Researcher: The target is an ABM domain-containing protein from Oceanospirillaceae: MIRVLIERNIMDGLEDIYEESVRNILQSAIQAPGFLAGESMKDASNPLRRLTLSKWRSIQDWNNWNNSNQRTELMYKIDPMLSEPEKITILEHA
The starting antibody Fv, numbered sequentially along each chain, is: VH: EVKLEESGGGLVQPGGSMKLSCAASGFTFSERRMDWVRQSPEKGLEWVAEILYSGLNYAIHYAESVKGRFTVSRDDSKSSVYLQMNSLRAEDTGIYYCSGGNSEYWGQGTLVTVSA VL: QVVLTQSPGIMSASPGEKVTITCSASSSVGFIYWFQQKPGTSPKLWIYSTSKLASGVPARFRGSGSGTSYSLTISRMEAEDAATYYCQQLLYPPQTFGGGTKLEIK

Modelled complex:
């Protein structure tokens, strides 16, 4: 099992649209093979910094989702709201 | 300083082909989406095509008016984006801009004239 | 696709006048960008995320709006503000631009 941390920095004024879009991508990820859990959070001291933490059966299941046309098309809507590309960190139990 | 420079425009007959190039510098090209946008007196600014970056699987989209005739591509090792235009029509005439990073950066444009 | 209709198509303003340019969308777009273009040059990002001024844009410019109705306002017209202004939506494919508003100085 692995965890995937996604960090995003959104442009000021787009919080509501971003939150709707993240709910949509998480709802789609629930259907992906190997998805176990996910949540969306914001940095309490910097509300424009947004995080998604998800749990997957394997890195291969994450890679299949991350490279899918489905994720790519959903991210097409999120990408214009970002001040820089999202940062993805793959985490394993130590 | 960000710089985008288009090249490859010129005069071409209807039904002909042309390839445009855009060389980029001053930003992390491999992490930014790139677009082609054209401008004519009749239609104003018209988005033509986009190519995303490796983090978004290099996804490609086209305007309906050019789908099947134009092909966008990029070469991250050369910090360049290209537009192959086939089966050109008079209505494809215009100044073609490359644009980067969600319309933050624009080149100077290259003129394409499609005329018999 | 989302149609952006700008109004007016052409207008003139004297120095010091308040200028308002509108951009109306055929459906809700979430946010828009505004561009300034002077003759012989490429478009320049002027206002992003509806209301945020791009780097180097004078504070006399203001963007506002939501849903289907957006505007660019210049509180006091300057001669250097004479240009064509375009709105753009990015969120609903395909990306679309407004038809432009040519702003002239009297």
């Amino acid at each position: 099992m692995i965890r995937v941390l996604i960090e995003r920095n959104i442009m000021d004024g787009l919080e509501d649209i971003y939150e709707e879009s993240v709910r949509n991508i998480l709802q789609s990820a629930i259907q992906a093979p190997g998805f176990l859990a996910g949540e969306s959070m914001k940095d309490a001291s910097n509300p424009l910094r947004r995080l998604t933490l998800s749990k997957w059966r394997s890195i291969q299941d994450w890679n299949n989702w991350n490279n899918s046309n489905q994720r790519t098309e959903l991210m097409y809507k999120i990408d214009p709201m970002l001040s820089e590309p999202e940062k993805i960190t793959i985490l394993e139990h130590a | 300083e960000v710089k985008l420079e288009e090249s490859g425009g010129g005069l071409v007959q209807p039904g002909g082909s042309m390839k445009l190039s855009c060389a980029a510098s001053g930003f992390t090209f491999s992490e930014r989406r790139m677009d082609w946008v054209r401008q004519s007196p009749e239609k104003g600014l018209e988005w033509v095509a986009e190519i995303l970056y490796s983090g978004l699987n290099y996804a490609i989209h086209y305007a309906e008016s050019v789908k099947g005739r134009f092909t966008v591509s990029r070469d991250d090792s050369k910090s360049s984006v290209y537009l192959q235009m086939n089966s050109l029509r008079a209505e494809d005439t215009g100044i073609y801009y490359c644009s980067g990073g969600n319309s933050e950066y624009w080149g100077q444009g290259t003129l394409v004239t499609v005329s018999a | 696709q989302v149609v952006l209709t700008q109004s007016p198509g052409i207008m003139s303003a004297s120095p010091g006048e308040k200028v308002t340019i509108t951009c109306s969308a055929s459906s809700s777009v979430g946010f828009i960008y505004w561009f300034q273009q002077k003759p012989g040059t490429s478009p320049k990002l002027w206002i992003y995320s509806t209301s945020k001024l791009a780097s180097g844009v004078p504070a006399r410019f203001r963007g506002s709006g939501s849903g289907t109705s957006y505007s660019l306002t210049i509180s006091r017209m300057e001669a250097e503000d004479a240009a064509t202004y375009y709105c753009q939506q990015l969120l609903y494919p395909p990306q679309t631009f407004g038809g432009g508003t040519k702003l002239e100085i009297k």

Modeller: All structures and binding effects here are computed, not measured.

Researcher: The first step combines heavy E to M at position 31, heavy N to A at position 102 and light Y to W at position 33. Is binding tightened or loosened?

Modeller: Seemingly neither, in the prediction. Heavy M31 and light W33 settle against target P85 and M11 respectively, which their predecessors only graze, while heavy A102 gives up most of the asparagine's contact with target P80. Gains and losses may cancel, and the starting design remains the parent.

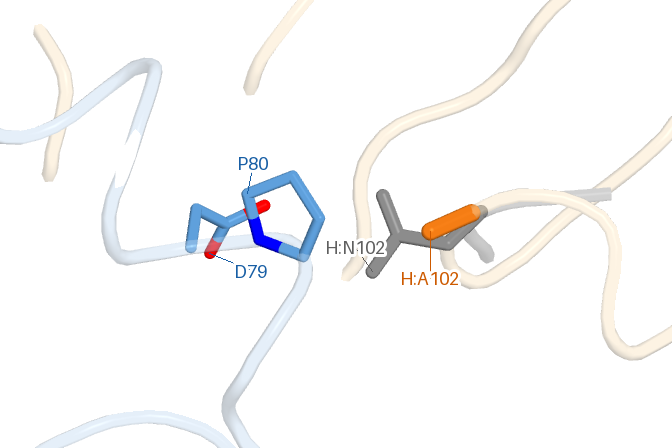
Heavy N to A at position 102 near target D79 and P80, with the old side chain gray, the new one orange and the target blue. Each close-up shows one of several predicted models, with close polar atoms joined by dashes; the description keeps to bonds found in a majority of the models.

Researcher: Assess whether heavy L to N at position 56, light L to T at position 91 and light Q to R at position 95 together damage binding.

Modeller: They do; predicted binding suffers. Heavy N56 loses the leucine's packing against target M75 and D79, and light T91 keeps target K77 but loses M81. Light R95 adds a hydrogen bond to the backbone of target Y76, apparently too little compensation. No single mutation can be blamed from this step.

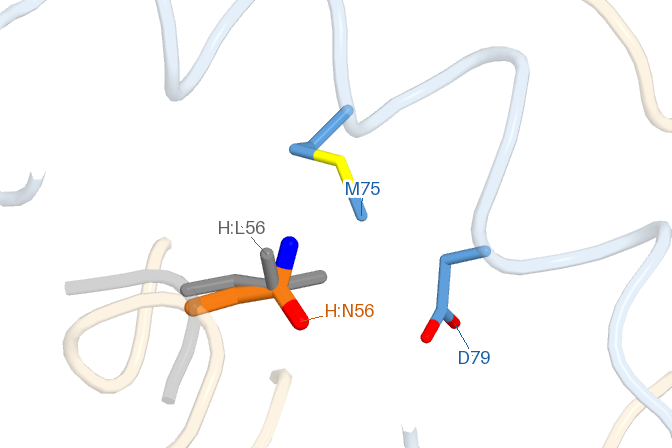
Heavy L to N at position 56, with target M75 and D79.

Researcher: Would heavy Y to V at position 53 make a stronger or a weaker candidate?

Modeller: Much weaker, the prediction suggests. In CDR-H2, the tyrosine hydrogen-bonds to target D79 and lies against both D79 and P85. Valine, short and without a hydroxyl, makes no lasting contact.

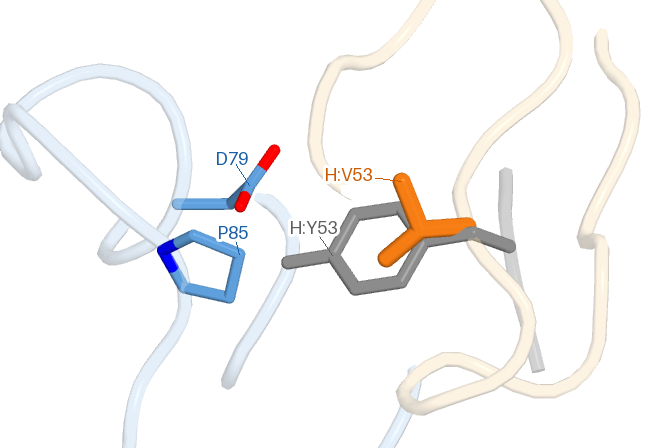
Heavy Y to V at position 53, with target D79 and P85.

Researcher: Indicate whether heavy L to G at position 56 raises, lowers or preserves binding.

Modeller: It lowers predicted binding sharply. This CDR-H2 leucine covers M75 and D79 on a target helix, whereas glycine only brushes T72. Removing the side chain probably exposes that patch and may also make the loop more flexible.

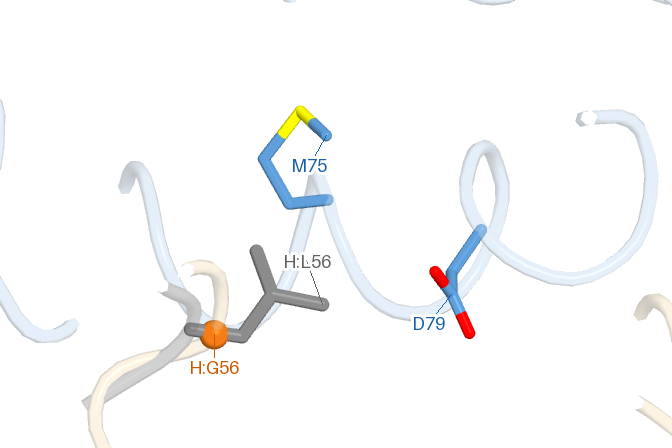
Heavy L to G at position 56, with target M75 and D79.

Researcher: Does heavy L to N at position 56, on its own, favour binding or disfavour it?

Modeller: It disfavours it, as modelled. Asparagine hydrogen-bonds to the backbone of target T72 but abandons M75 and D79, and heavy H61 loses its bond to target E73. Together with the glycine result, this suggests that the position needs hydrophobic bulk.

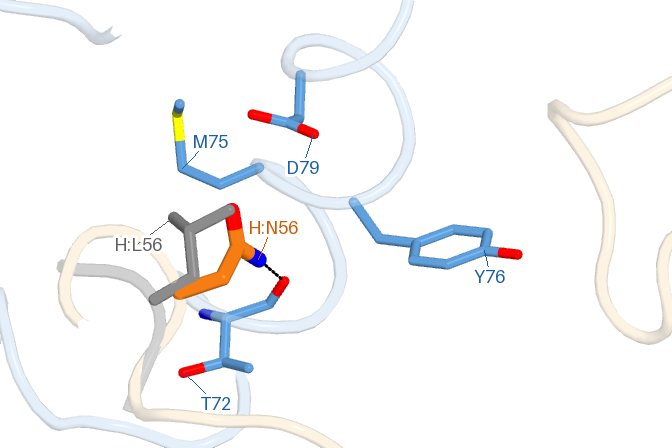
Heavy L to N at position 56, with target T72, M75, Y76 and D79.

Researcher: Take heavy S to K at position 54, light Y to R at position 48 and light L to M at position 90. Are they harmful or helpful to the complex?

Modeller: Helpful, by prediction, and this becomes the parent. Neither heavy 54 nor light 48 touches the target consistently, before or after. In CDR-L3, M90 rests on target P80 as leucine does, and light L91 now joins it. Added positive charge might suit the acidic target, but the contacts don't clearly explain the gain or single out a mutation.

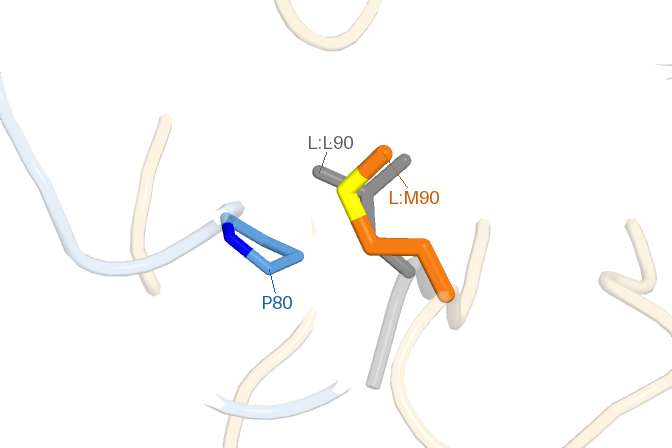
Light L to M at position 90, with target P80.

Researcher: With heavy E to S at position 50, is binding tightened or loosened?

Modeller: Tightened, by the look of the prediction, so serine is carried forward. It keeps the glutamate's hydrogen bond to target Y76, though not its packing, and heavy N102 gains a bond to target D79. A small neutral group plausibly satisfies the tyrosine without the cost of burying a charge.

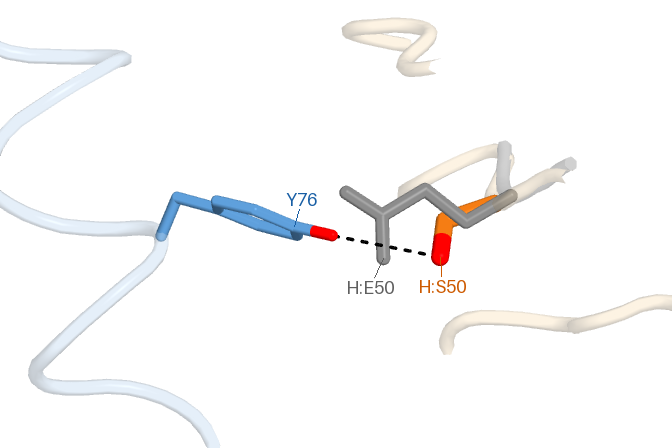
Heavy E to S at position 50, with target Y76.

Researcher: Assess whether light G to L at position 30 with light Y to F at position 92 damages binding.

Modeller: It does; predicted binding suffers badly. Light L30 gains packing against target I17, but light F92 largely loses the tyrosine's contact with target K77, and heavy S50 loses its bond to target Y76. Either the missing hydroxyl or the loss of glycine's flexibility in CDR-L1 could be responsible.

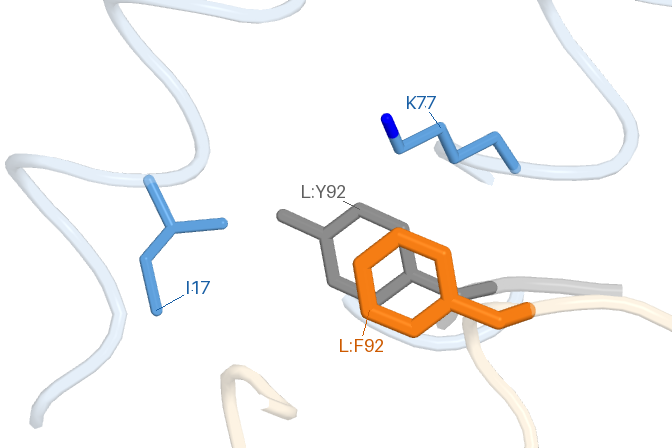
Light Y to F at position 92, with target I17 and K77.

Researcher: Would heavy S to Y at position 50 be a stronger or a weaker candidate?

Modeller: Weaker, it seems from the prediction. The ring stacks up against target Y76, but serine's hydrogen bond disappears, and heavy L52 loses its own contact with that residue. The site probably has little room for extra bulk.

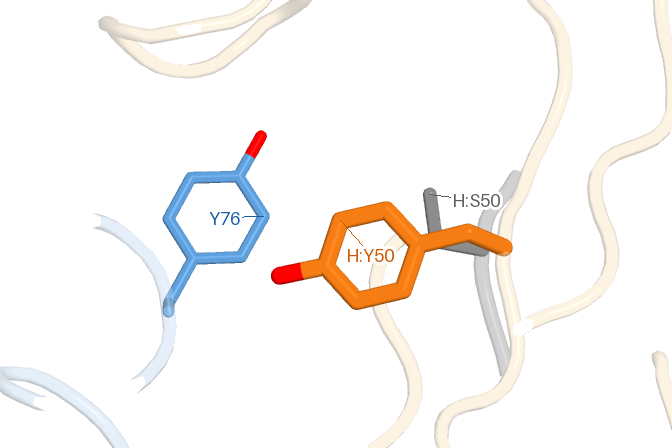
Heavy S to Y at position 50, with target Y76.

Researcher: Indicate whether heavy L to Y at position 52 raises, lowers or preserves binding.

Modeller: It lowers computed binding. Tyrosine keeps the leucine's contact with target Y76 and reaches D79, which also gains a salt bridge from heavy R33. However, heavy S50, H61 and N102 lose their hydrogen bonds to target Y76, E73 and D79 respectively. The larger ring seems to unsettle its neighbours.

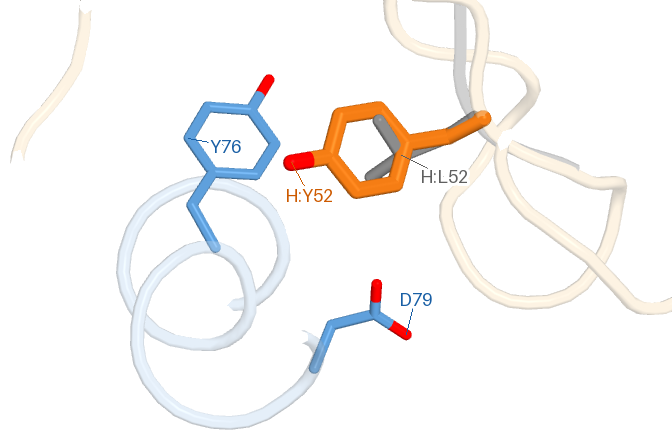
Heavy L to Y at position 52, with target Y76 and D79.

Researcher: Does light L to F at position 91 favour binding or disfavour it?

Modeller: Neither, as modelled, so the parent stands. The CDR-L3 leucine touches target I17, K77 and M81; phenylalanine trades K77 for L14 and P80. This hydrophobic patch accommodates the ring, but the loss of heavy N102's bond to target D79 may offset the broader coverage.

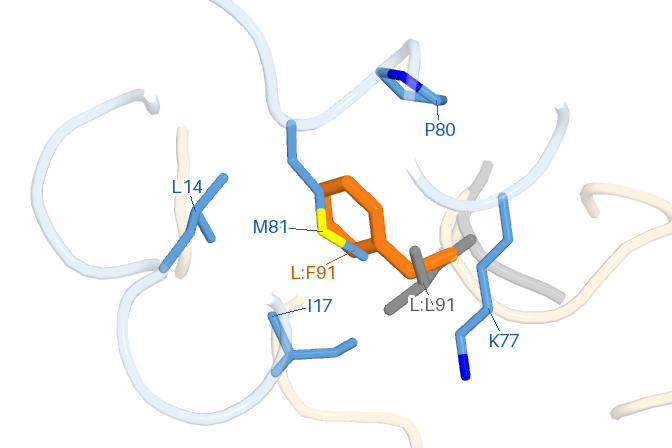
Light L to F at position 91, with target L14, I17, K77, P80 and M81.

Researcher: Is heavy Y to L at position 53 harmful or helpful?

Modeller: Harmful, in the prediction. Leucine still reaches target P85 but loses both the packing and the hydrogen bond with D79. As with valine, an aliphatic side chain apparently cannot replace a ring tipped with a hydroxyl.

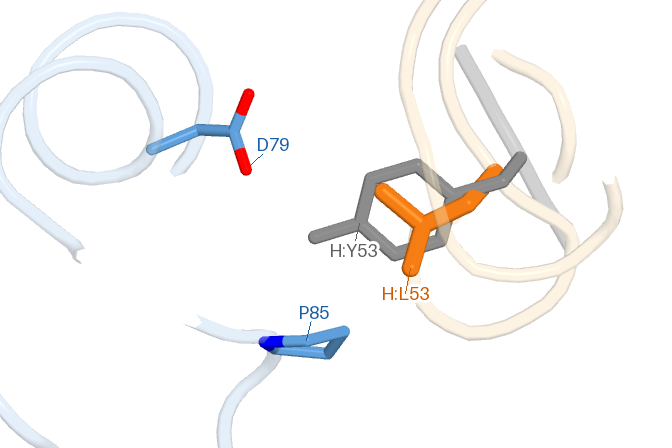
Heavy Y to L at position 53, with target D79 and P85.

Researcher: With light F to V at position 31 and light L to F at position 91, is binding tightened or loosened?

Modeller: Tightened, by the look of the prediction, and the pair enters the parent. In CDR-L1, V31 keeps target L14 but releases P80, while light F91 again covers target L14, I17, P80 and M81. Heavy R32 and R33 gain hydrogen bonds to the target backbone at S83 and Y76. Since F91 alone is neutral, valine makes the difference in this setting, perhaps by giving the ring room. Its effect without F91 is unknown.

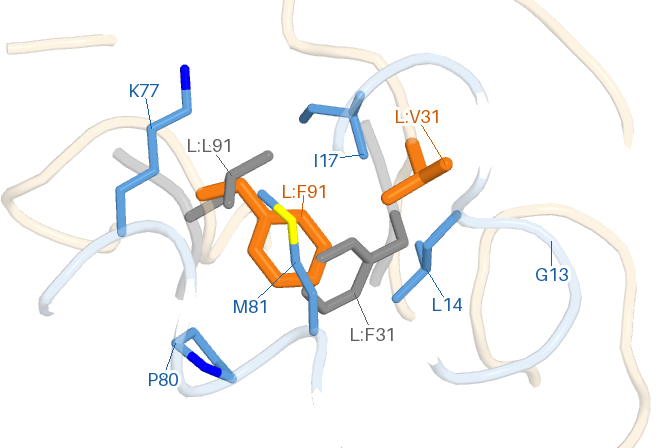
Light L to F at position 91 and F to V at position 31, with target G13, L14, I17, K77, P80 and M81.

Researcher: Assess whether light F to Y at position 91 damages binding.

Modeller: It doesn't; predicted binding is stable, and the parent keeps phenylalanine. Tyrosine covers the same patch and hydrogen-bonds to the backbone of target P80. That bond may merely repay the cost of taking the hydroxyl out of water.

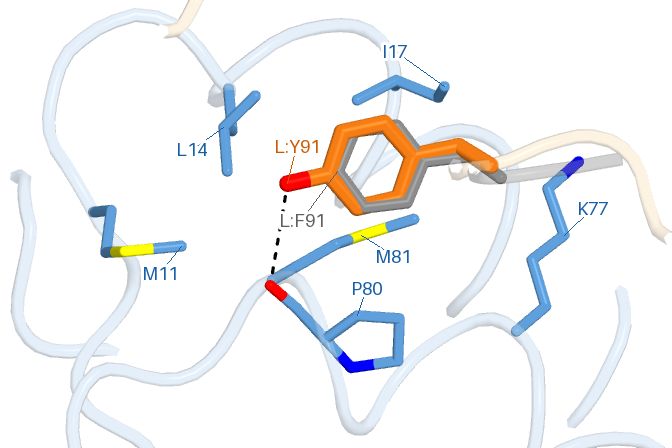
Light F to Y at position 91, with target M11, L14, I17, K77, P80 and M81.

Researcher: Would heavy E to I at position 31, R to K at position 32 and Y to I at position 53 make a stronger or a weaker candidate?

Modeller: Weaker, by prediction. Heavy I31 touches target P85 as glutamate does, but K32 loses the arginine's bond to the backbone of target S83, and I53 keeps target P85 while losing D79. That echoes the other replacements at heavy 53, although these mutations can't be separated.

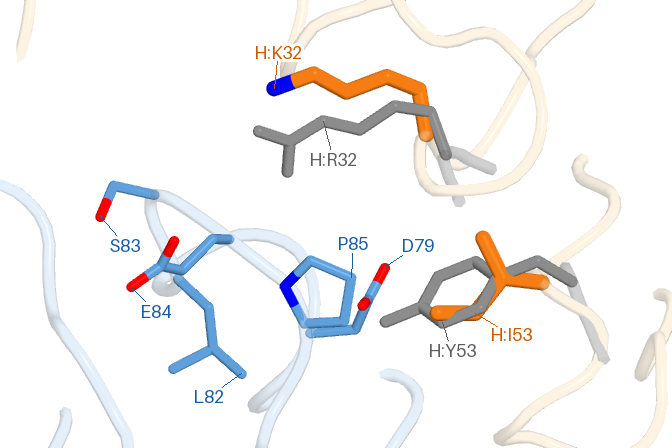
Heavy Y to I at position 53 and R to K at position 32, with target D79, L82, S83, E84 and P85.

Researcher: Which design is best overall?

Modeller: The parent with heavy S50 and K54 and light V31, R48, M90 and F91. It is predicted to bind far better than the start, with a confidently modelled interface: VH: EVKLEESGGGLVQPGGSMKLSCAASGFTFSERRMDWVRQSPEKGLEWVASILYKGLNYAIHYAESVKGRFTVSRDDSKSSVYLQMNSLRAEDTGIYYCSGGNSEYWGQGTLVTVSA VL: QVVLTQSPGIMSASPGEKVTITCSASSSVGVIYWFQQKPGTSPKLWIRSTSKLASGVPARFRGSGSGTSYSLTISRMEAEDAATYYCQQMFYPPQTFGGGTKLEIK

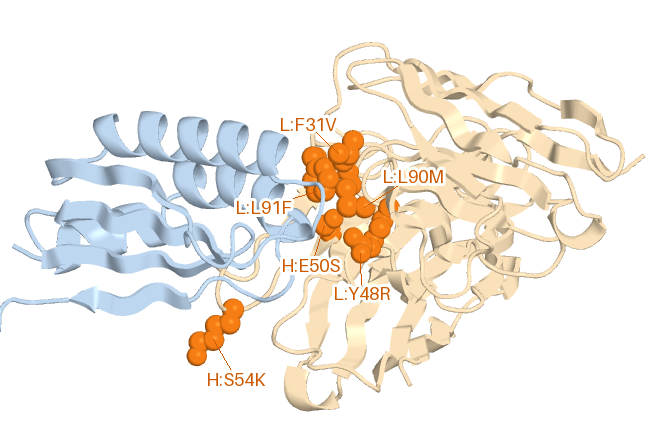
The final complex, with the target pale blue, the binder pale orange and the side chains that differ from the start as orange spheres.

Researcher: What does this target want from a binder?

Modeller: The predictions favour a close fit along the target's helical stretch from T72 to M81. On the heavy chain, that means small, polar serine at 50 and leucine at 52 against target Y76, tyrosine at 53 bridging D79 and P85, and leucine at 56 over M75 and D79.

On the light chain, they favour phenylalanine or tyrosine at 91 over target L14, I17, P80 and M81, paired with valine at 31. Light G30 and Y92 are safest kept, since changing them together is costly.

They disfavour tyrosine at heavy 50 or 52, aliphatic replacements at heavy 53, and glycine or asparagine at heavy 56. An added contact tends not to help when neighbouring contacts are lost with it.